Substitutions in a nanobody against a DUF1659 domain protein

The starting design is a 122-residue nanobody (VHH), modelled against a helix and the neighbouring strand and loops of a DUF1659 domain-containing protein from Alicyclobacillaceae. All structures and binding effects here are model predictions, and experiments might show otherwise.

Target sequence: MAQTTELGRVLQLQFNVGTTSKGEIKVKNHNFPHVNPNVADDDLLAVGNALADLFSMPLYQVARTDQVALSVDSSSTVSTSSSSSTNSSGQAAQSNAASGA

Starting design: QVQLVESGGGLVQAGASLRLSCAASGSFDDDEIGLMGWYRQAPGKQRELVAAILNREGITNYADSVKGRFTISRDRAKNMVYLQMNSLKPEDTAVYYCNFLFLRGYRAVESWGQGTQVTVSS

In silico complex, binder last:
Amino acid sequence: MAQTTELGRVLQLQFNVGTTSKGEIKVKNHNFPHVNPNVADDDLLAVGNALADLFSMPLYQVARTDQVALSVDSSSTVSTSSSSSTNSSGQAAQSNAASGA
Amino acid sequence: QVQLVESGGGLVQAGASLRLSCAASGSFDDDEIGLMGWYRQAPGKQRELVAAILNREGITNYADSVKGRFTISRDRAKNMVYLQMNSLKPEDTAVYYCNFLFLRGYRAVESWGQGTQVTVSS
Repeated sequence: MAQTTELGRVLQLQFNVGTTSKGEIKVKNHNFPHVNPNVADDDLLAVGNALADLFSMPLYQVARTDQVALSVDSSSTVSTSSSSSTNSSGQAAQSNAASGA
Repeated sequence: QVQLVESGGGLVQAGASLRLSCAASGSFDDDEIGLMGWYRQAPGKQRELVAAILNREGITNYADSVKGRFTISRDRAKNMVYLQMNSLKPEDTAVYYCNFLFLRGYRAVESWGQGTQVTVSS
């Protein structure tokens, strides 16, 4: 079965910078990477709104994006000589952020 | 909570300069998401943004009324934020407040100083 692991969270400010010739909102994004995944959404929204006031563009939306890895459950120990079975360290994939809920 | 202490206010003539300082307790990492800024409130008016700097990005923004005259800066090693105010005008008269707002750990943490009076006589 697949499992997910959080790789990172980005706070994204989306600014309304006009409309397209089709009447759709043009959006310009500003990203703040490396958000702690444990921050409550209410706190993130409050900070996002405050940061947005520093930009001279009207705020369209405060958002967050989350990146997750999909993998098999390799932490279960199969009773074989699996290469990750006992002493694995230094693997970059093992430096995942906190698991997704 | 972070404690903030402003200094450098006073009474000056129009056209003069002042430098406001804001000392913060504790240190801040370069990677923390947040802002450091100066707001002001004149009698009978709403508190308004004067200048701010994004901690991580170093992007600055200024109220239109102070652009070209005021400069925000910081000294990370000393946990200081400064507001250099040049070519002061009577309409700059207000109480100036330092503000820090950061995502720290699991929470937004906001702090305000007590304020420092700036009075510009014509």

Numbering runs sequentially along each chain, without an antibody scheme. Binder Leu35, Ala52, Leu54, Asn61, Leu101 and Leu103 cover a hydrophobic patch formed by target Val47, Ala50, Leu51, Leu54 and Phe55. Binder Ile33, Arg56 and Glu57 meet the strand around target Phe32, while Tyr106 and Ala108 of CDR3 reach target Asn38 and Asp43. Each candidate is built from and compared with the reference, the best design so far.

Computationally, the candidate carrying A108G binds comparably to the reference, which stays. Binder Ala108 rests on target Asp43 and hydrogen-bonds to it through its backbone. Glycine only grazes target Ala46, in a different pose, so the tie says little about that bond's value.

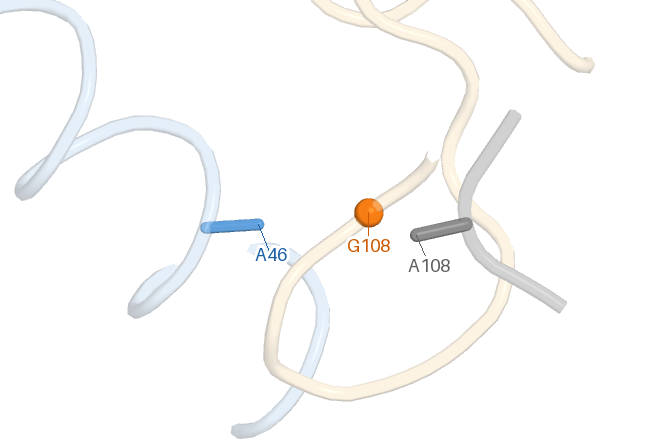
A108G near target Ala46, with the old binder laid onto the new pose, the old side chain gray, the new one orange and target residues blue. Only one of the repeated predictions is pictured each time, with dashes for its possible hydrogen bonds; the discussion ignores those that don't recur across predictions.

With I33G, N61I and L101I, the binder is predicted to bind less avidly. The original residues touch target Phe32 and Val35, Leu54, and Val47, respectively. The candidate has no reliable pose, and the loss cannot be assigned to one substitution.

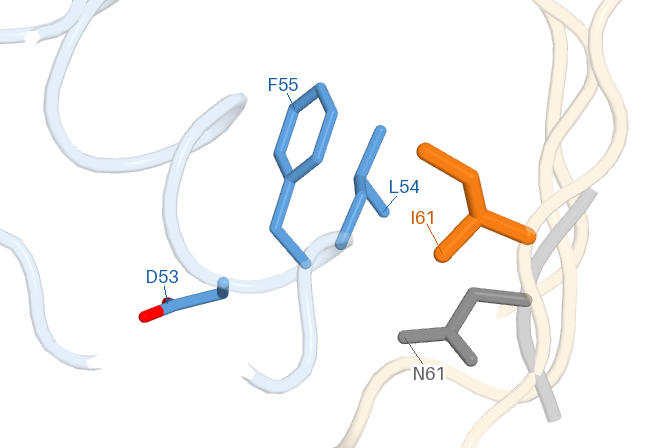
N61I with target Asp53, Leu54 and Phe55.

Y106D is probably tighter than the reference, by prediction, and is carried forward. Binder residue 106 lies against target Asn38 both before and after. A small charged side chain may suit this polar loop better than an aromatic ring, but the contacts do not explain the gain.

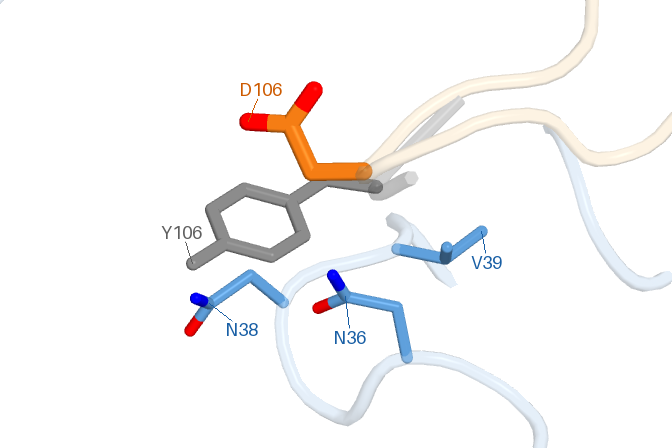
Y106D with target Asn36, Asn38 and Val39, the old binder laid onto the new pose.

Given L54I, the binder is expected to bind much more strongly, and this becomes the reference. Both isomers at this CDR2 position contact target Leu51, Leu54 and Phe55. Binder Ile59 now reaches target Leu54, while binder Leu35 leaves it. Branching closer to the backbone may let CDR2 settle more snugly on the patch.

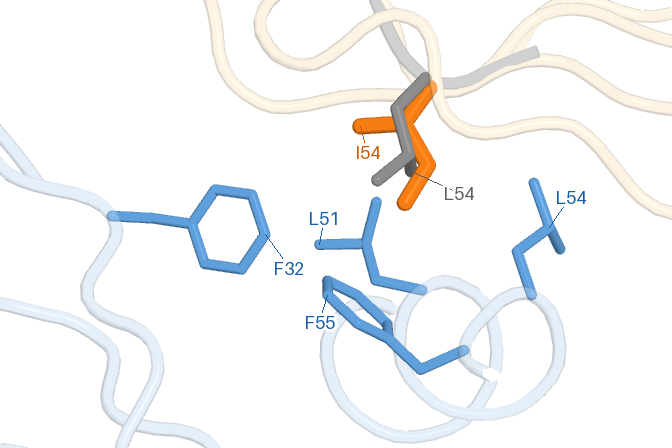
L54I with target Phe32, Leu51, Leu54 and Phe55.

The candidate carrying I33F, A52V and L103G computes as far weaker than the reference. The replaced residues sit on target Phe32, Leu54 and Val47, respectively, and no dependable pose remains. Crowding at the first two sites or a cavity at the third could be responsible.

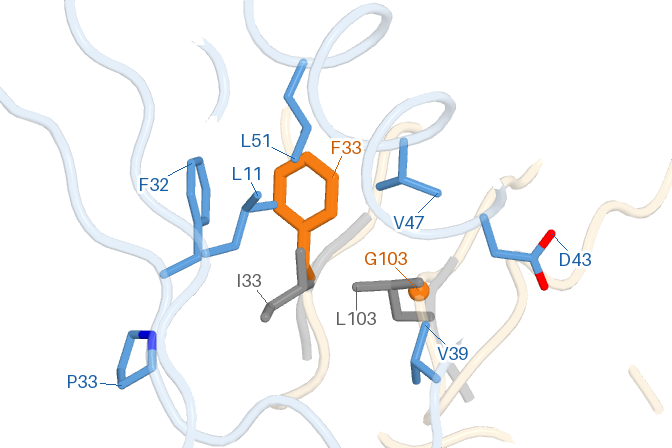
I33F and L103G laid onto the earlier pose, with target Leu11, Phe32, Pro33, Val39, Asp43, Val47 and Leu51.

With N61K, L103W and R107K, the modelled binder binds much less avidly. In the reference, binder Asn61 hydrogen-bonds to the backbone of target Asp53 and touches target Leu54. Binder Leu103 covers target Val47, and Arg107 brushes target Val39 and Asp43. The candidate's placement is too uncertain to show which change matters.

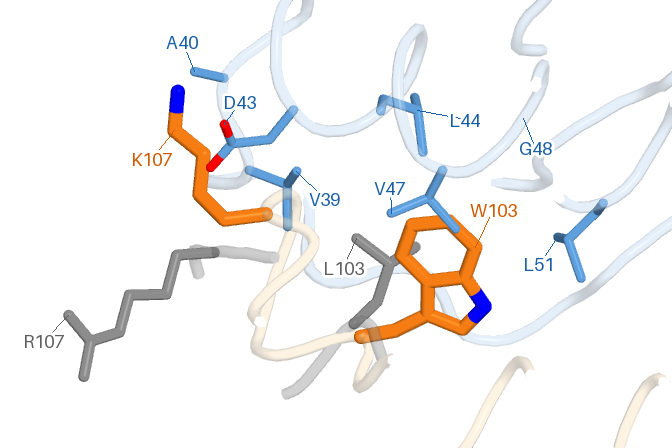
L103W and R107K laid onto the earlier pose, with target Val39, Ala40, Asp43, Leu44, Val47, Gly48 and Leu51.

F102A is predicted to be looser than the reference. Binder Phe102 has no consistent target contact, and alanine only skims target Val47. Contacts shift elsewhere, with binder Ile59 leaving target Leu54, so the ring may act indirectly by supporting the binding loops.

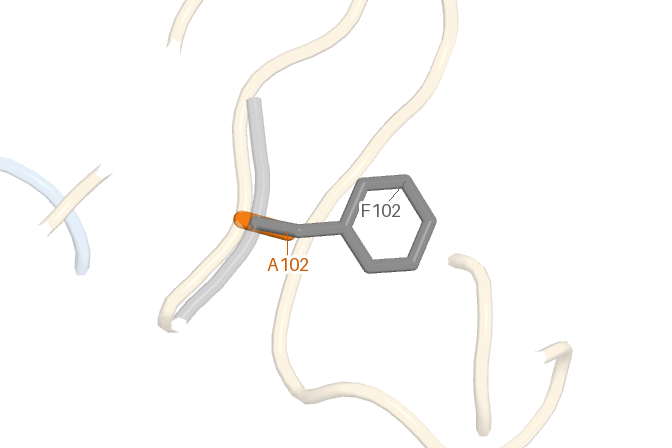
F102A, with no target residue close enough to draw.

Edited by L103Y, the binder is expected to bind far less strongly. Leucine lies on target Val47, whereas tyrosine yields no trustworthy pose. This time position 103 changes alone, suggesting that a bulky ring with a hydroxyl fits the site poorly.

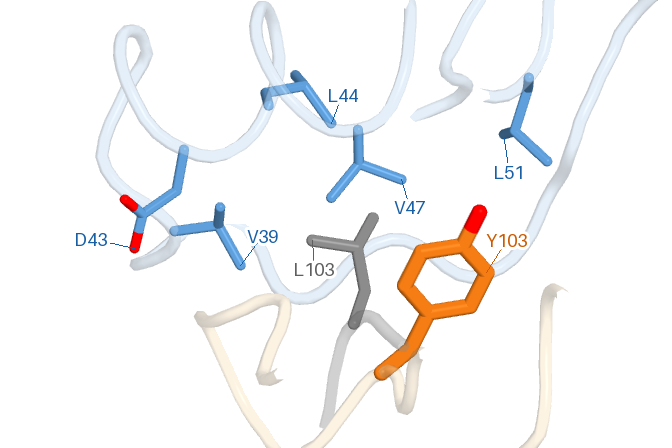
L103Y laid onto the earlier pose, with target Val39, Asp43, Leu44, Val47 and Leu51.

Computationally, L101I on its own binds very unfavorably compared with the reference. Isoleucine keeps the contact with target Val47 and adds Ala50. However, binder Ile59 loses target Leu54, and binder Asn61 loses its bond to target Asp53. Branching near the backbone may change how the binder seats on the helix.

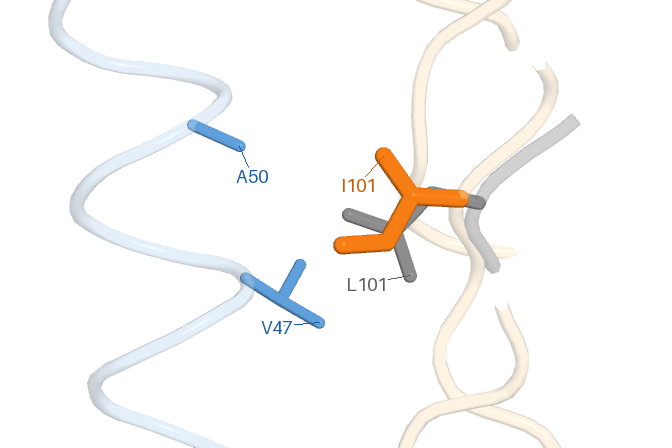
L101I with target Val47 and Ala50.

With I33Y, predicted binding is much weaker. Like isoleucine, tyrosine touches target Phe32, and it adds contact with target Pro33 and a hydrogen bond to its backbone. Meanwhile binder Ile54 loses target Phe55, and binder Arg56 and Glu57 lose their bonds to the strand. The larger ring seems to gain its contacts at the expense of CDR2.

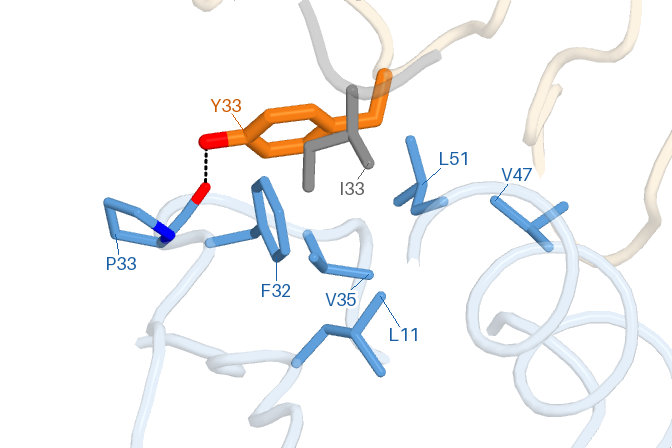
I33Y with target Leu11, Phe32, Pro33, Val35, Val47 and Leu51.

R56T is probably indistinguishable from the reference in the model and is not kept. Binder Arg56 hydrogen-bonds to the backbone of target Asn31, while threonine merely brushes target Phe32. Binder Ile54 takes over from Glu57 against that ring. The arginine's bond appears dispensable.

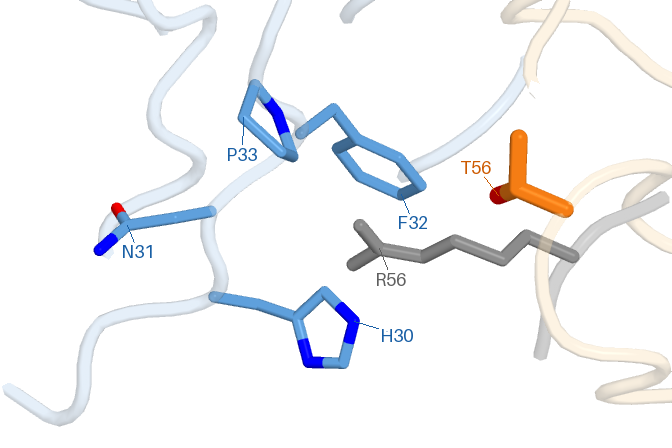
R56T with target His30, Asn31, Phe32 and Pro33.

Edited by L35V, L101F and E110D, the binder is expected to bind more strongly, and all three pass into the reference. Binder Val35 keeps target Ala50 and Leu51 and adds Leu54. Binder Phe101 extends beyond target Val47 onto Ala46 and Ala50, whose small side chains plausibly leave room for a ring. Residue 110 makes no lasting target contact in either form. Broader coverage of the helix may explain the gain, but no substitution can be credited separately.

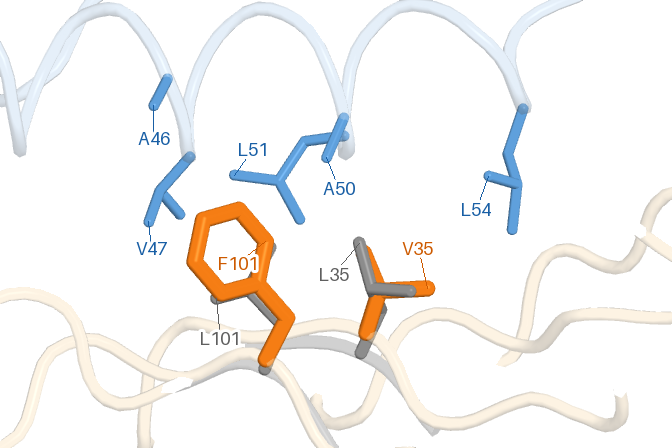
L35V and L101F with target Ala46, Val47, Ala50, Leu51 and Leu54.

F102A, made on this new reference, computes as weaker. Alanine again just grazes target Val47, while binder Arg56 loses contact with target Phe32 and binder Glu57 no longer rests on target His30. The repeat strengthens the case for an indirect, structural role for Phe102.

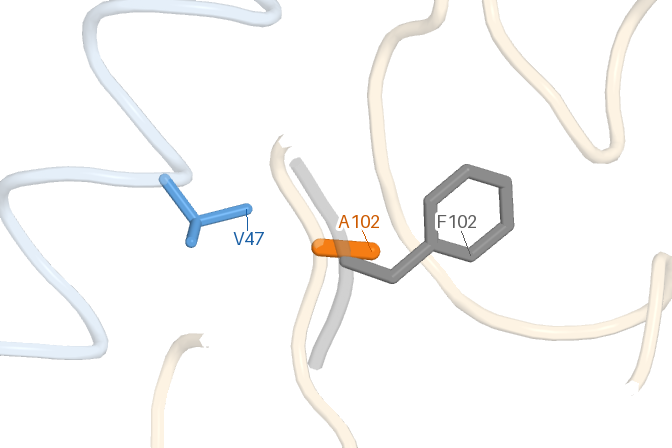
F102A with target Val47.

With A52Y, the binder is predicted to bind far less avidly. Both side chains touch target Leu54, but with tyrosine, binder Arg56 leaves target Phe32 and binder Leu103 reaches target Leu44. The space that alanine fills may be too tight to take a ring without shifting the interface.

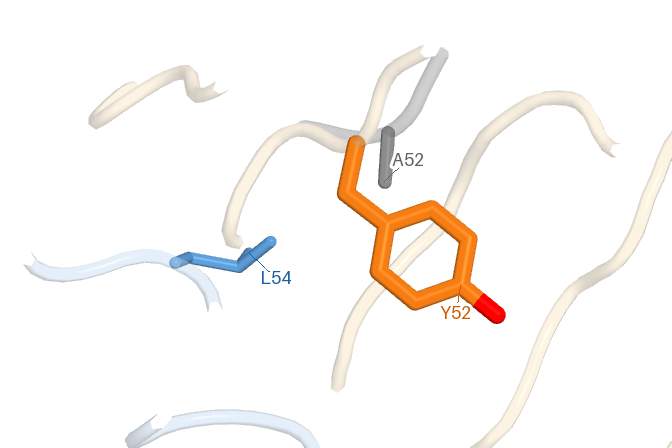
A52Y with target Leu54.

L103H is probably much looser than the reference, as modelled. Binder Leu103 now contacts both target Val35 and Val47, and histidine leaves the pose unresolved. As with tyrosine, a ring bearing polar atoms seems a poor match for these aliphatic neighbours.

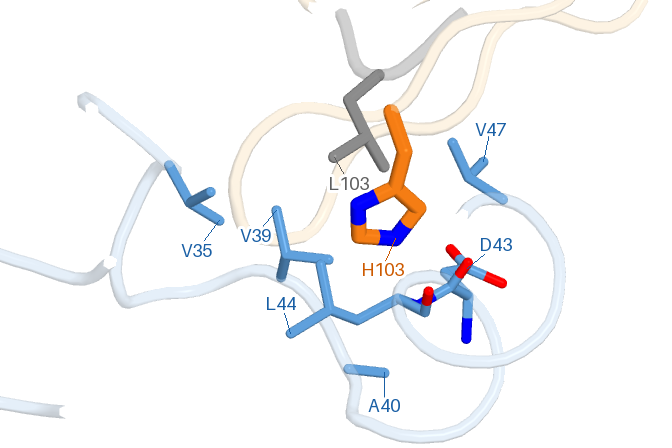
L103H laid onto the earlier pose, with target Val35, Val39, Ala40, Asp43, Leu44 and Val47.

Given E57R, I59F and F101I, the binder is expected to bind much less strongly. At binder position 57, arginine keeps target Phe32 but loses glutamate's hydrogen bond to target His30. Binder Phe59 keeps target Phe55 but loses Leu54, and Ile101 gives up target Ala46. The effects cannot be separated, though isoleucine at 101 also fares badly alone.

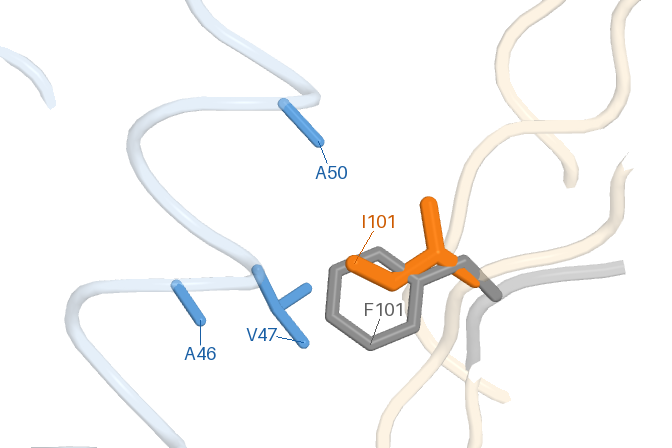
F101I with target Ala46, Val47 and Ala50.

Computationally, I33L binds comparably to the reference, which stays. Leucine holds target Phe32 and adds Leu51. Binder Arg56 trades its bond to the target backbone at Asn31 for bonds at Pro33 and His34, and binder Ala108 loses its bond to target Asp43. Position 33 seems to accept a similarly sized aliphatic residue more readily than tyrosine.

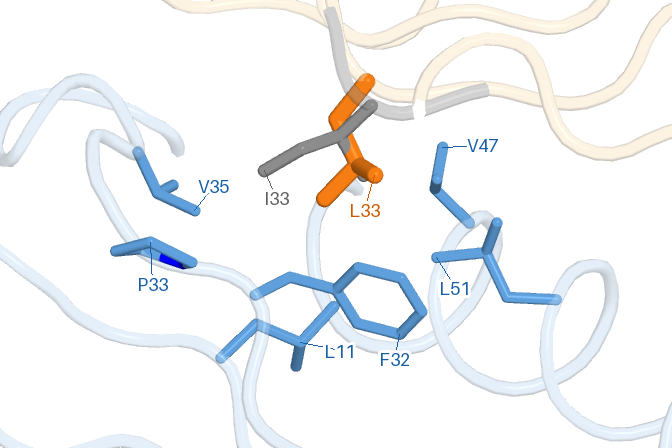
I33L with target Leu11, Phe32, Pro33, Val35, Val47 and Leu51.

With I54H, modelled binding is far less avid. Histidine retains target Leu51 and Leu54 but exchanges Phe55 for Phe32, which binder Arg56 and Glu57 both leave. Burying a polar ring in this hydrophobic patch is a likely cost.

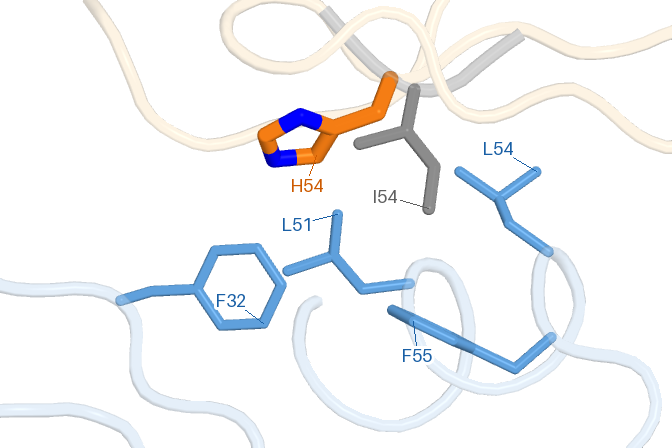
I54H with target Phe32, Leu51, Leu54 and Phe55.

G34N is predicted to be looser than the reference. Binder Gly34 lightly touches target Leu51, while asparagine finds no stable partner. Binder Asp31 gains a hydrogen bond to target His34 and binder Ile33 reaches target Leu51, so the contacts do not explain the loss. Glycine may allow a CDR1 shape that asparagine disfavors.

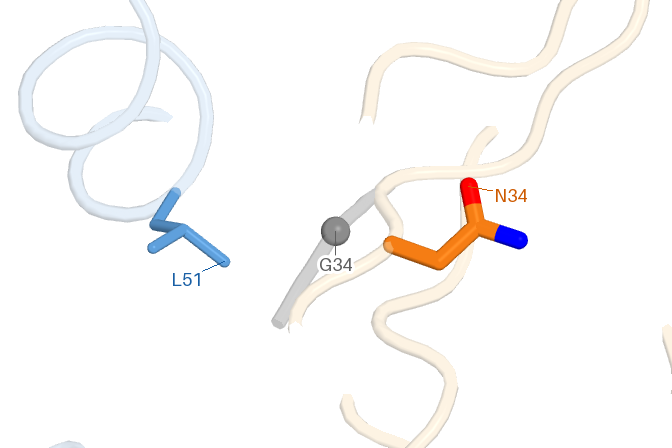
G34N with target Leu51.

The best design overall carries L35V, L54I, L101F, Y106D and E110D. It is predicted to bind far better than the starting design, with moderate confidence in the modelled interface.

Final design: QVQLVESGGGLVQAGASLRLSCAASGSFDDDEIGVMGWYRQAPGKQRELVAAIINREGITNYADSVKGRFTISRDRAKNMVYLQMNSLKPEDTAVYYCNFFFLRGDRAVDSWGQGTQVTVSS

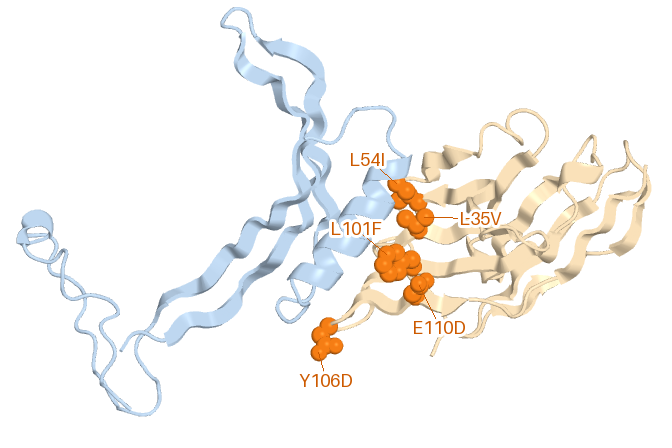
The whole final complex, with the target pale blue, the binder pale orange and side chains that differ from the start as orange spheres.

The predictions favor close hydrophobic coverage of the target from Ala46 to Phe55, extending to Phe32 and Val35. On the binder, that means isoleucine at 54, leucine at 103, a small alanine at 52, and isoleucine or leucine at 33. Val35 and Phe101 are favored as part of a joint change with Asp110. Around this core, the models prefer aspartate to tyrosine at 106, and keeping Gly34 and Phe102 despite their scant target contact. Binder Glu57, Ile59 and Asn61 also contact the target but are never varied alone, while 56 and 108 each tolerate a smaller residue. The substitutions to avoid, by prediction, are tyrosine at 33, 52 or 103, histidine at 54 or 103, and isoleucine at 101. Added contacts or hydrogen bonds do not by themselves make a better candidate, and side-chain shape appears to matter more.